# Design review: a nanobody against a protein adenylyltransferase

The target is a protein adenylyltransferase: MKSLEEIKNILNAHKEELRRRYKVKELGIFGSYVRSKQKEGSDIDILAEFENEMELGGFEYIGLMTDLEDYLRETLNIKPHLASKKHAMASDKWELIKNEVVYVFVETKNANKIEI

The starting nanobody, numbered sequentially along its chain: QVQLVESGGALVQPGGSLRLSCAASGFTVSASRPRWYRQAPGKEREWVAAIYGVFRRTTYEDSVKGRFTISRDDARNTVYLQMNSLKPEDTAVYYCAARIAYIDFDFRFKISGLHWGQGTQVTVSS

The predicted pose of the binder on its target:
């Protein structure tokens, strides 16, 4: 059974491919894995955001979700349960959703400045 | 509302070629996992080929590799099976099928069970 930190490490190792080939801007984890209550066979709840997703047509968006689900299942060896950030942001539930999500990608902005 | 309609089945001689078409409506082929199956008389339906994803990954049953090519035209919402070097054992009803992706009310990505077309007859005889 993988921990939240193991999953984040795996996804960050694949960050370049996720962004370039799968057009992923950001991934968030929520649900049982964030609460450390996952069990063997648990789905992983993932919130997906794509580059320029508000400009994507419905067909194009669903195609990207399809490819992402296939890739994550293979990469994590855990069944992903994807949630759409585009659709969630348009709902009255967004405030509740956004407060739970732990975002995956580590941005190493100005790392050289931190050394000093 | 979901429909898959095959066409292009015919009687051909061994060594001939055919191109089957599967017109989809009620969903997009790019947001699905389309595939071809076939069923010979007295036999169980068997998988033949599949295509999926933005990169159009293809897979084939061993007996058709190198002879059959699955493809799709996203603009026409159509899936094709190009069949070359046809043999008598390729005689079957060919079915288009797909699993359909969608976003449900809880913003979740889902994939359906298989949706089937009605089939098109391919007969290869000397």
């Amino acid at each position: 059974m993988k921990s939240l930190e193991e999953i984040k490490n795996i996804l960050n190792a694949h960050k370049e491919e996720l962004r370039r080939r799968y057009k992923v801007k950001e991934l968030g984890i929520f649900g049982s894995y964030v609460r450390s209550k996952q069990k063997e066979g648990s789905d992983i709840d993932i919130l997906a955001e794509f580059e320029n997703e508000m400009e994507l047509g419905g067909f194009e968006y669903i195609g990207l979700m399809t490819d992402l689900e296939d890739y994550l299942r293979e990469t994590l060896n855990i069944k992903p349960h994807l949630a759409s950030k585009k659709h969630a942001m348009a709902s009255d539930k967004w405030e509740l959703i956004k407060n739970e999500v732990v975002y995956v990608f580590v941005e190493t902005k100005n790392a050289n400045k931190i050394e000093i | 509302q979901v429909q898959l309609v095959e066409s292009g089945g015919a009687l051909v001689q061994p060594g001939g070629s055919l191109r089957l078409s599967c017109a989809a409506s009620g969903f997009t082929v790019s947001a699905s996992r389309p595939r071809w199956y076939r069923q010979a008389p007295g036999k169980e339906r068997e998988w033949v080929a599949a295509i999926y994803g933005v990169f159009r990954r293809t897979t084939y049953e061993d007996s058709v590799k190198g002879r059959f090519t699955i493809s799709r035209d996203d603009a026409r919402n159509t899936v094709y099976l190009q069949m070359n070097s046809l043999k008598p054992e390729d005689t079957a009803v060919y079915y288009c099928a797909a699993r359909i992706a969608y976003i449900d009310f809880d913003f979740r990505f889902k994939i359906s069970g298989l949706h089937w077309g009605q089939g098109t007859q391919v007969t290869v005889s000397s």

All structures and binding effects here are computed predictions, not measurements.

## 1. A31S/I103L/F107M

The variant A31S/I103L/F107M underperforms the starting design in silico. In that design, A31 of CDR1 touches target I62. In CDR3, I103 lies against target I62, M65, S84 and H87, while F107 covers target H87, A88, S91 and I97. The variant cannot be placed reliably on the target, so its contacts are unknown and no single replacement can be blamed. The starting design remains the parent sequence.

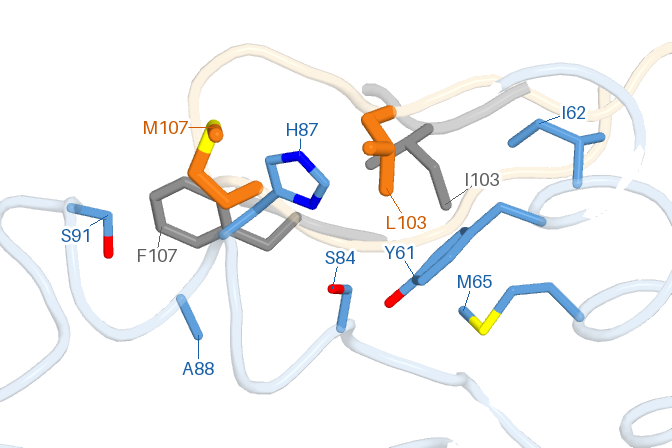
F107M and I103L near target I62, M65, H87 and A88, with old side chains in gray, new ones in orange and target residues in blue. Only one of the repeated predictions is pictured each time, with dashes for its possible hydrogen bonds; the discussion ignores those that don't recur across predictions.

## 2. R33Y/F109Q

R33Y/F109Q is predicted to be deleterious and is dropped. In the parent sequence, R33 of CDR1 forms salt bridges with target E69 and D70, and F109 of CDR3 rests on target M65, T66 and E69. Tyrosine removes the charge facing the acidic residues, while glutamine puts a polar amide where a hydrophobic ring meets the helix. Either could be costly, but the variant has no dependable pose to show which.

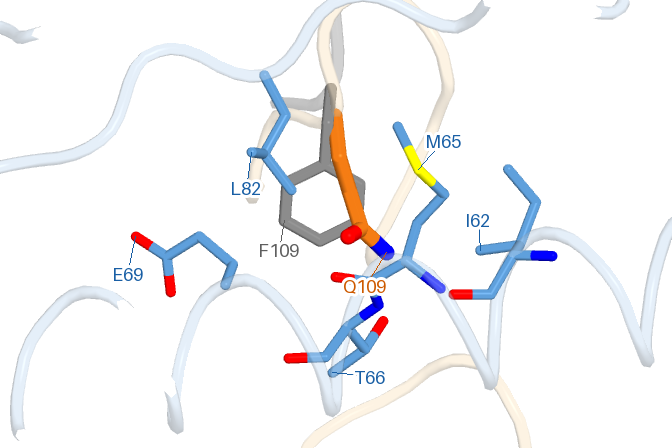
F109Q near target M65, T66, E69 and L82, with the variant overlaid on the parent sequence's pose.

## 3. F55E/F109N

Combining F55E in CDR2 with F109N in CDR3 gives a poorer predicted binder, so the parent sequence stands. Binder F55 ordinarily leans on target R21 and Y22. Glutamate could in principle pair with that arginine, but it gives up the ring's broad surface. The variant's placement is uncertain, although another setback with an amide at 109 suggests that this position prefers a nonpolar side chain.

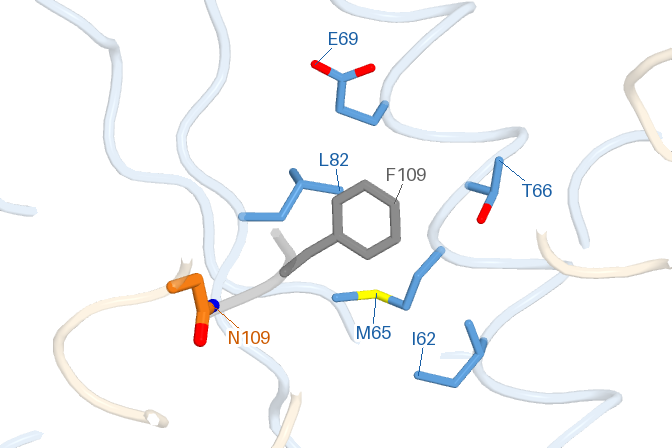
F109N beside target M65, T66, E69 and L82, with the variant superimposed on the parent sequence's pose.

## 4. V54Y/I103T

V54Y/I103T is expected to reduce affinity and is not kept. V54 of CDR2 sits against target D67 and hydrogen-bonds to it through the backbone. A rigid tyrosine ring may fit poorly there, while threonine at binder position 103 offers less hydrophobic surface to target I62 and M65. Both readings are tentative because no convincing complex emerges.

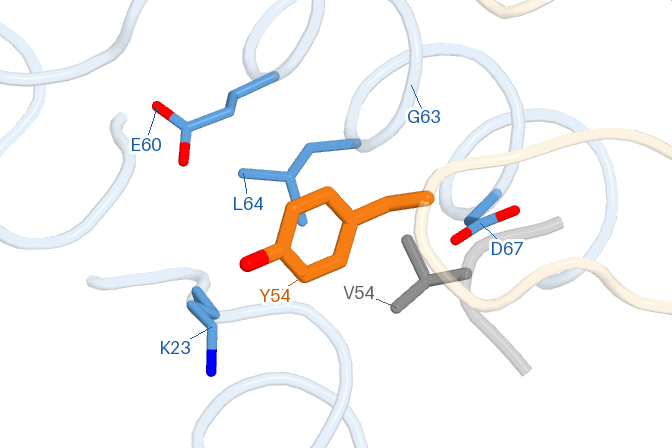
V54Y with target E60, G63, L64 and D67.

## 5. R108Y/F109L

The CDR3 pair R108Y/F109L outperforms the parent sequence in silico. Like the arginine before it, Y108 lies against target F30, H81 and A83. It exchanges the salt bridge to target D45 for a hydrogen bond and gives up a hydrogen bond to the H81 backbone. Tyrosine plausibly suits this mixed site by offering a ring to the aromatic neighbors and a hydroxyl to the acid.

L109 keeps the contacts with target M65, T66 and E69 and the backbone hydrogen bond with L82, and now also packs against L82. An aliphatic side chain can evidently serve here. The replacements share the credit and are both carried forward.

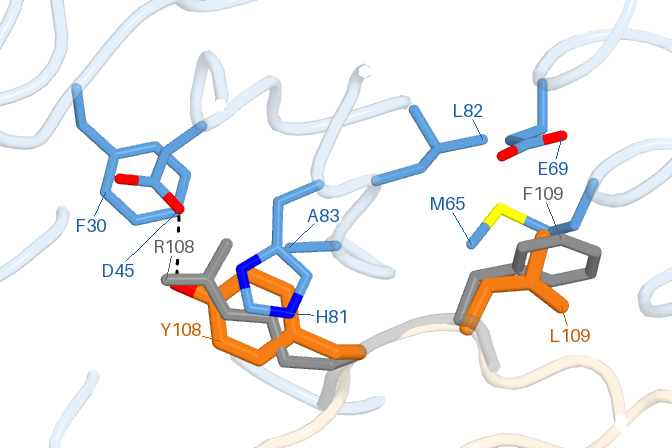
R108Y and F109L among target F30, D45, M65, H81 and L82.

## 6. A31I/V54M/F107Q

Against the new parent sequence, A31I/V54M/F107Q is a poorer predicted binder and is discarded. Before these replacements, binder A31 touches target I62, V54 contacts G63 and L64, and F107 spans A83, H87, A88, S91, K93 and I97. Isoleucine may crowd the space that alanine occupies, or glutamine may be a poor match for the surface under the ring. Without a trustworthy pose, the cause stays open.

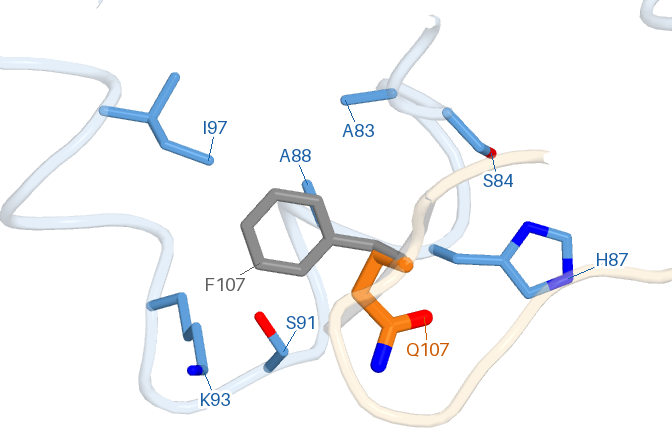
F107Q facing target H87, A88, S91, K93 and I97.

## 7. T28I/D106S

T28I/D106S is predicted to be neutral, and the parent sequence is retained. In CDR1, isoleucine meets target F59 just as threonine does. In CDR3, serine loses the salt bridge from D106 to target K93 and finds no stable partner, and the hydrogen bond from binder K110 to target H81 also disappears. These polar contacts appear dispensable, unless I28 offsets their loss.

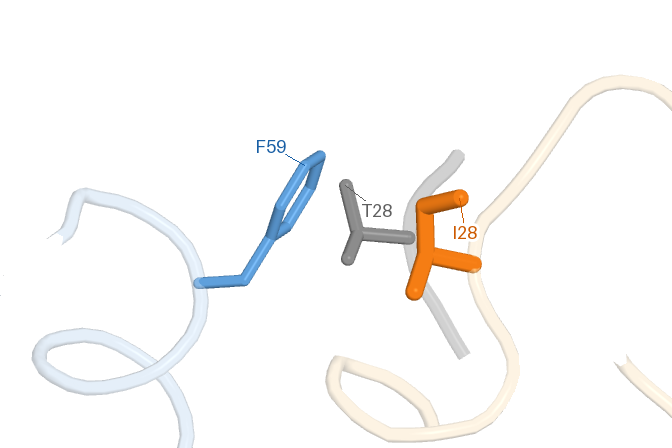
T28I next to target F59.

## 8. D106G/F107Y

With D106G/F107Y, expected affinity is about unchanged, and neither replacement is adopted. Y107 reproduces the packing of phenylalanine and its backbone hydrogen bond with target S84, so the added hydroxyl seems tolerated. G106 gives up the salt bridge to target K93 and only grazes H87, while binder I103 loses touch with target S84. Again the salt bridge looks like a minor contributor.

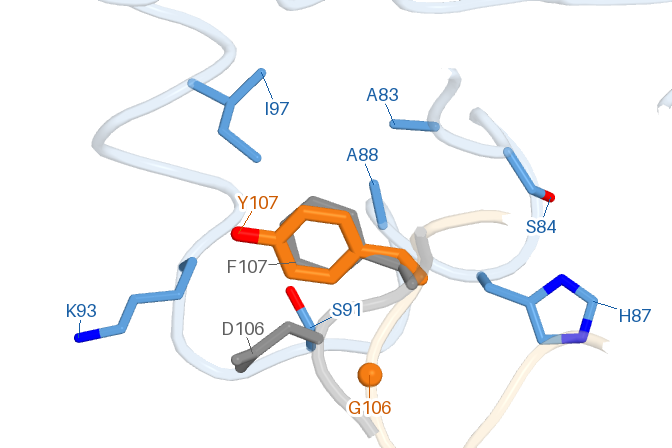
F107Y and D106G alongside target S84, H87, A88 and K93.

## 9. F55Y/F107E

F55Y/F107E underperforms in silico, leaving the parent sequence in place. The first replacement adds a hydroxyl to a ring that contacts target R21. The second puts a carboxylate on a patch that includes target A83, A88 and I97, where shedding water could be costly despite nearby K93. That is the more drastic chemical change, but the variant does not dock convincingly and F55Y may also contribute.

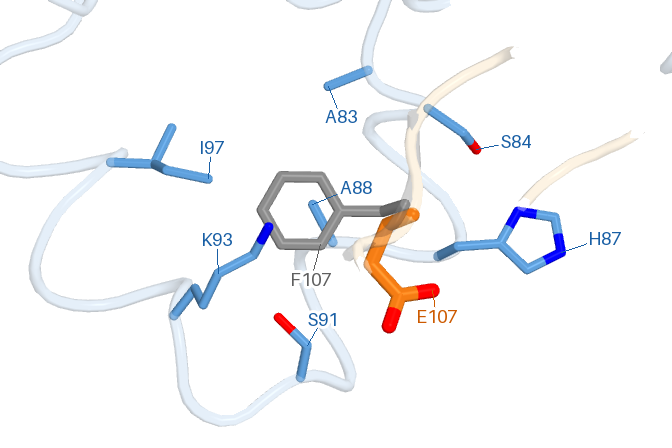
F107E near target A83, A88, K93 and I97.

## 10. Y52Q/V54K

In CDR2, Y52Q/V54K is expected to enhance affinity. Y52 has no consistent target contact, whereas Q52 hydrogen-bonds to target D70. K54 lies along target D67, in place of valine's contacts with G63 and L64 and its backbone hydrogen bond to D67. Nearby, binder R57 gains a salt bridge with target E74.

This face of the target is acidic, so an amide donor and extra positive charge probably complement it, although K54 itself forms no salt bridge. Both replacements enter the parent sequence, with their separate contributions unknown.

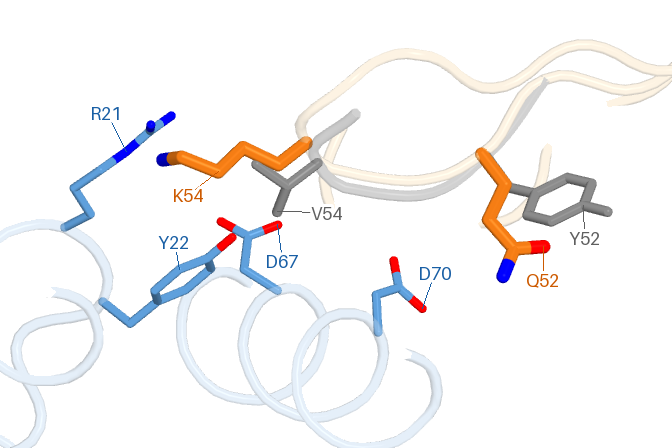
V54K and Y52Q with target R21, Y22, D67 and D70, with the previous binder overlaid on the new pose.

## 11. S30I

The single CDR1 replacement S30I yields a far better predicted binder and is carried forward. Serine only brushes target T66, but isoleucine settles against target F59 and E60. Other contacts follow: binder A31 reaches target F59, K54 meets L64, and F55 meets Y22, while F107 loses A83.

Here the gain belongs to one replacement. The likely explanation is that a branched hydrophobic side chain covers aromatic surface that serine leaves unused, helping to seat both CDR1 and CDR2.

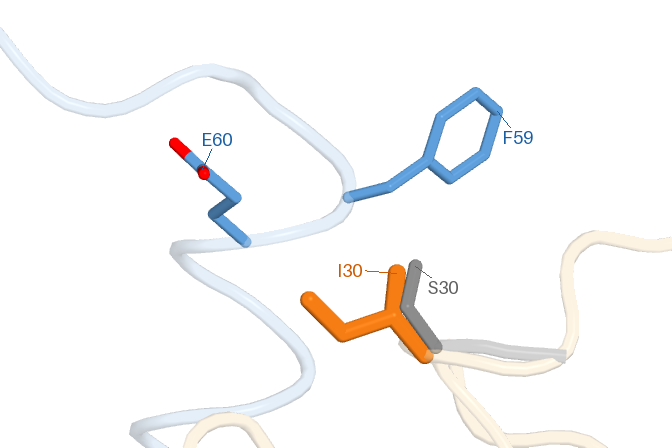
S30I beside target F59 and E60, with the previous binder superimposed on the new pose.

## 12. T28I/F107Q

T28I/F107Q is predicted to be strongly deleterious and is rejected. Q107 keeps the backbone hydrogen bond with target S84 and the contacts with H87 and A88, but loses S91, K93 and I97. The whole binder shifts: residue 28 moves from target F59 to I62, I30 trades E60 for I62, and A31 leaves both F59 and I62. Binder R33 now presses on target D70 and approaches the like-charged R73.

Because T28I appears in a neutral variant and F107Q in an earlier unfavorable one, glutamine is the likelier cause, though it is not tested alone.

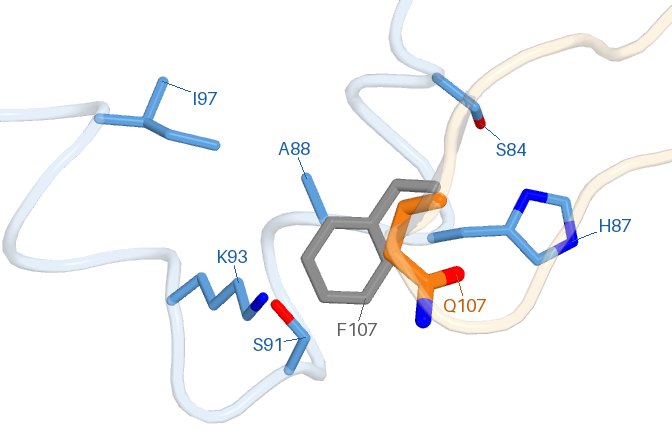
F107Q with target S84, H87, A88, S91, K93 and I97.

## 13. I30Y/G53Y/I103Y

I30Y/G53Y/I103Y, one replacement in each CDR, underperforms by a wide margin in silico and is set aside. Y30 keeps target F59 but loses E60. Y53 lies against target E60 and G63, where glycine only skims the helix, and Y103 adds target Y61, M65 and S84 to I62 and H87.

Elsewhere, binder K54 gains a salt bridge to target E60, but A31 loses I62, Q52 loses its hydrogen bond to D70, and F55 loses Y22. The bulky rings seem to make their new contacts at the expense of the existing fit.

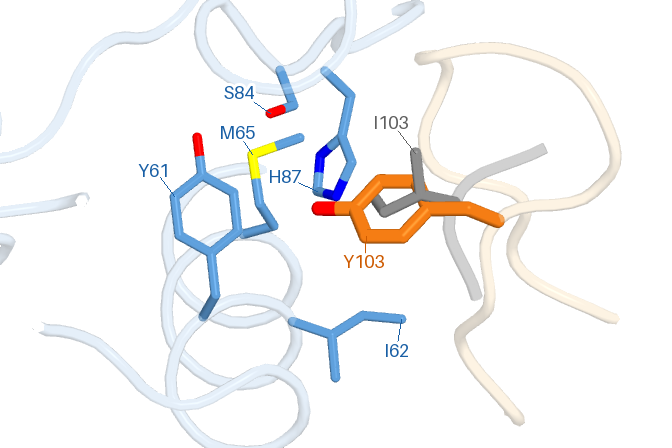
I103Y among target Y61, I62, M65, S84 and H87.

## 14. T28I/I30E

T28I/I30E is expected to reduce affinity sharply, so the parent sequence stays. I28 still contacts target F59, but E30 makes only glancing contact with target F59, E60 and G63. A new salt bridge from binder K54 to target E60 does not compensate. I30E is the more plausible cause, since it removes hydrophobic packing and brings a negative charge near target E60.

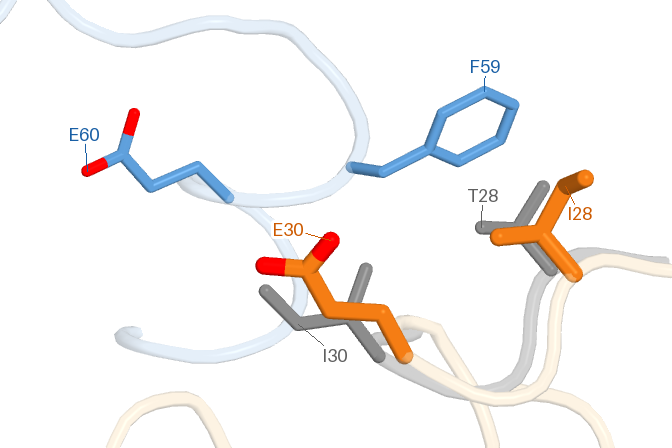
I30E and T28I near target F59 and E60.

## 15. T28S/R56G/F107G

T28S/R56G/F107G is predicted to be beneficial, and all three replacements are kept. S28 preserves the contact with target F59, and CDR2 position 56 has no lasting target contact before or after. G107 gives up all of the ring's packing yet retains the backbone hydrogen bond with target S84. Meanwhile, binder K54 gains packing and a backbone hydrogen bond with target G63, and I103 reaches target Y61.

Smaller residues and more flexible loops may let the binder settle closer. The contacts only partly explain the gain, which cannot be assigned to one replacement, but the ring at 107 is dispensable in this setting.

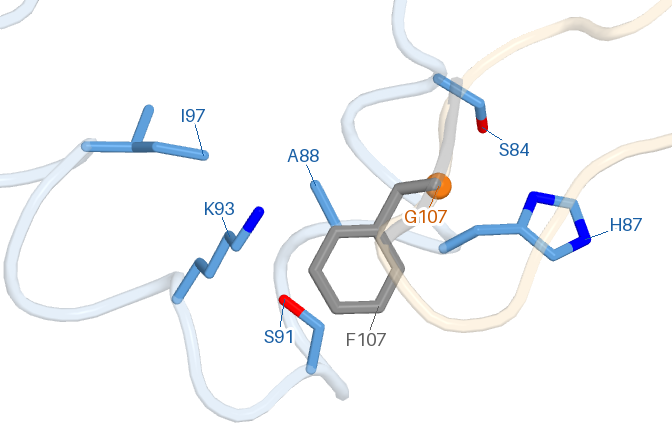
F107G opposite target S84, H87, A88, S91, K93 and I97.

## The resulting design and what the predictions favor

Variant 15 is the best design overall and a far better predicted binder than the start. It carries T28S/S30I/Y52Q/V54K/R56G/F107G/R108Y/F109L, and its interface is modelled with confidence.

Final sequence: QVQLVESGGALVQPGGSLRLSCAASGFSVIASRPRWYRQAPGKEREWVAAIQGKFGRTTYEDSVKGRFTISRDDARNTVYLQMNSLKPEDTAVYYCAARIAYIDFDGYLKISGLHWGQGTQVTVSS

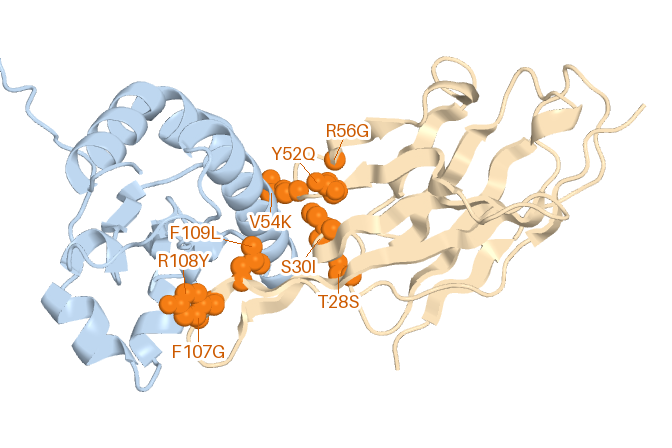
The final complex, with the target in pale blue, the binder in pale orange and side chains that differ from the start as orange spheres.

In CDR1, the predictions favor compact hydrophobic coverage of target F59, E60 and I62. Isoleucine at binder position 30 is the best-supported choice, accompanied by small residues at 28 and 31.

Along the target's acidic helix, they favor positive charges and hydrogen-bond donors: binder R33 for target E69 and D70, Q52 for D70, and R57 for E74. Binder K54 lies along this helix and bonds to it through the backbone, while the F55 ring covers target R21, Y22 and L64.

In CDR3, they favor aliphatic side chains at 103 and 109 around target M65, and tyrosine at 108 for target F30, H81 and D45. Backbone hydrogen bonds from binder 107 and 109 to target S84 and L82 persist from the first design to the last. Glycine, phenylalanine and tyrosine all appear workable at 107, and the salt bridge from 106 seems optional.

The choices to avoid, on these predictions, are glutamate at binder position 30, glutamine or glutamate at 107, amides at 109, and several bulky rings added at once. Each of these cautions comes from combined replacements and is less certain than the case for I30.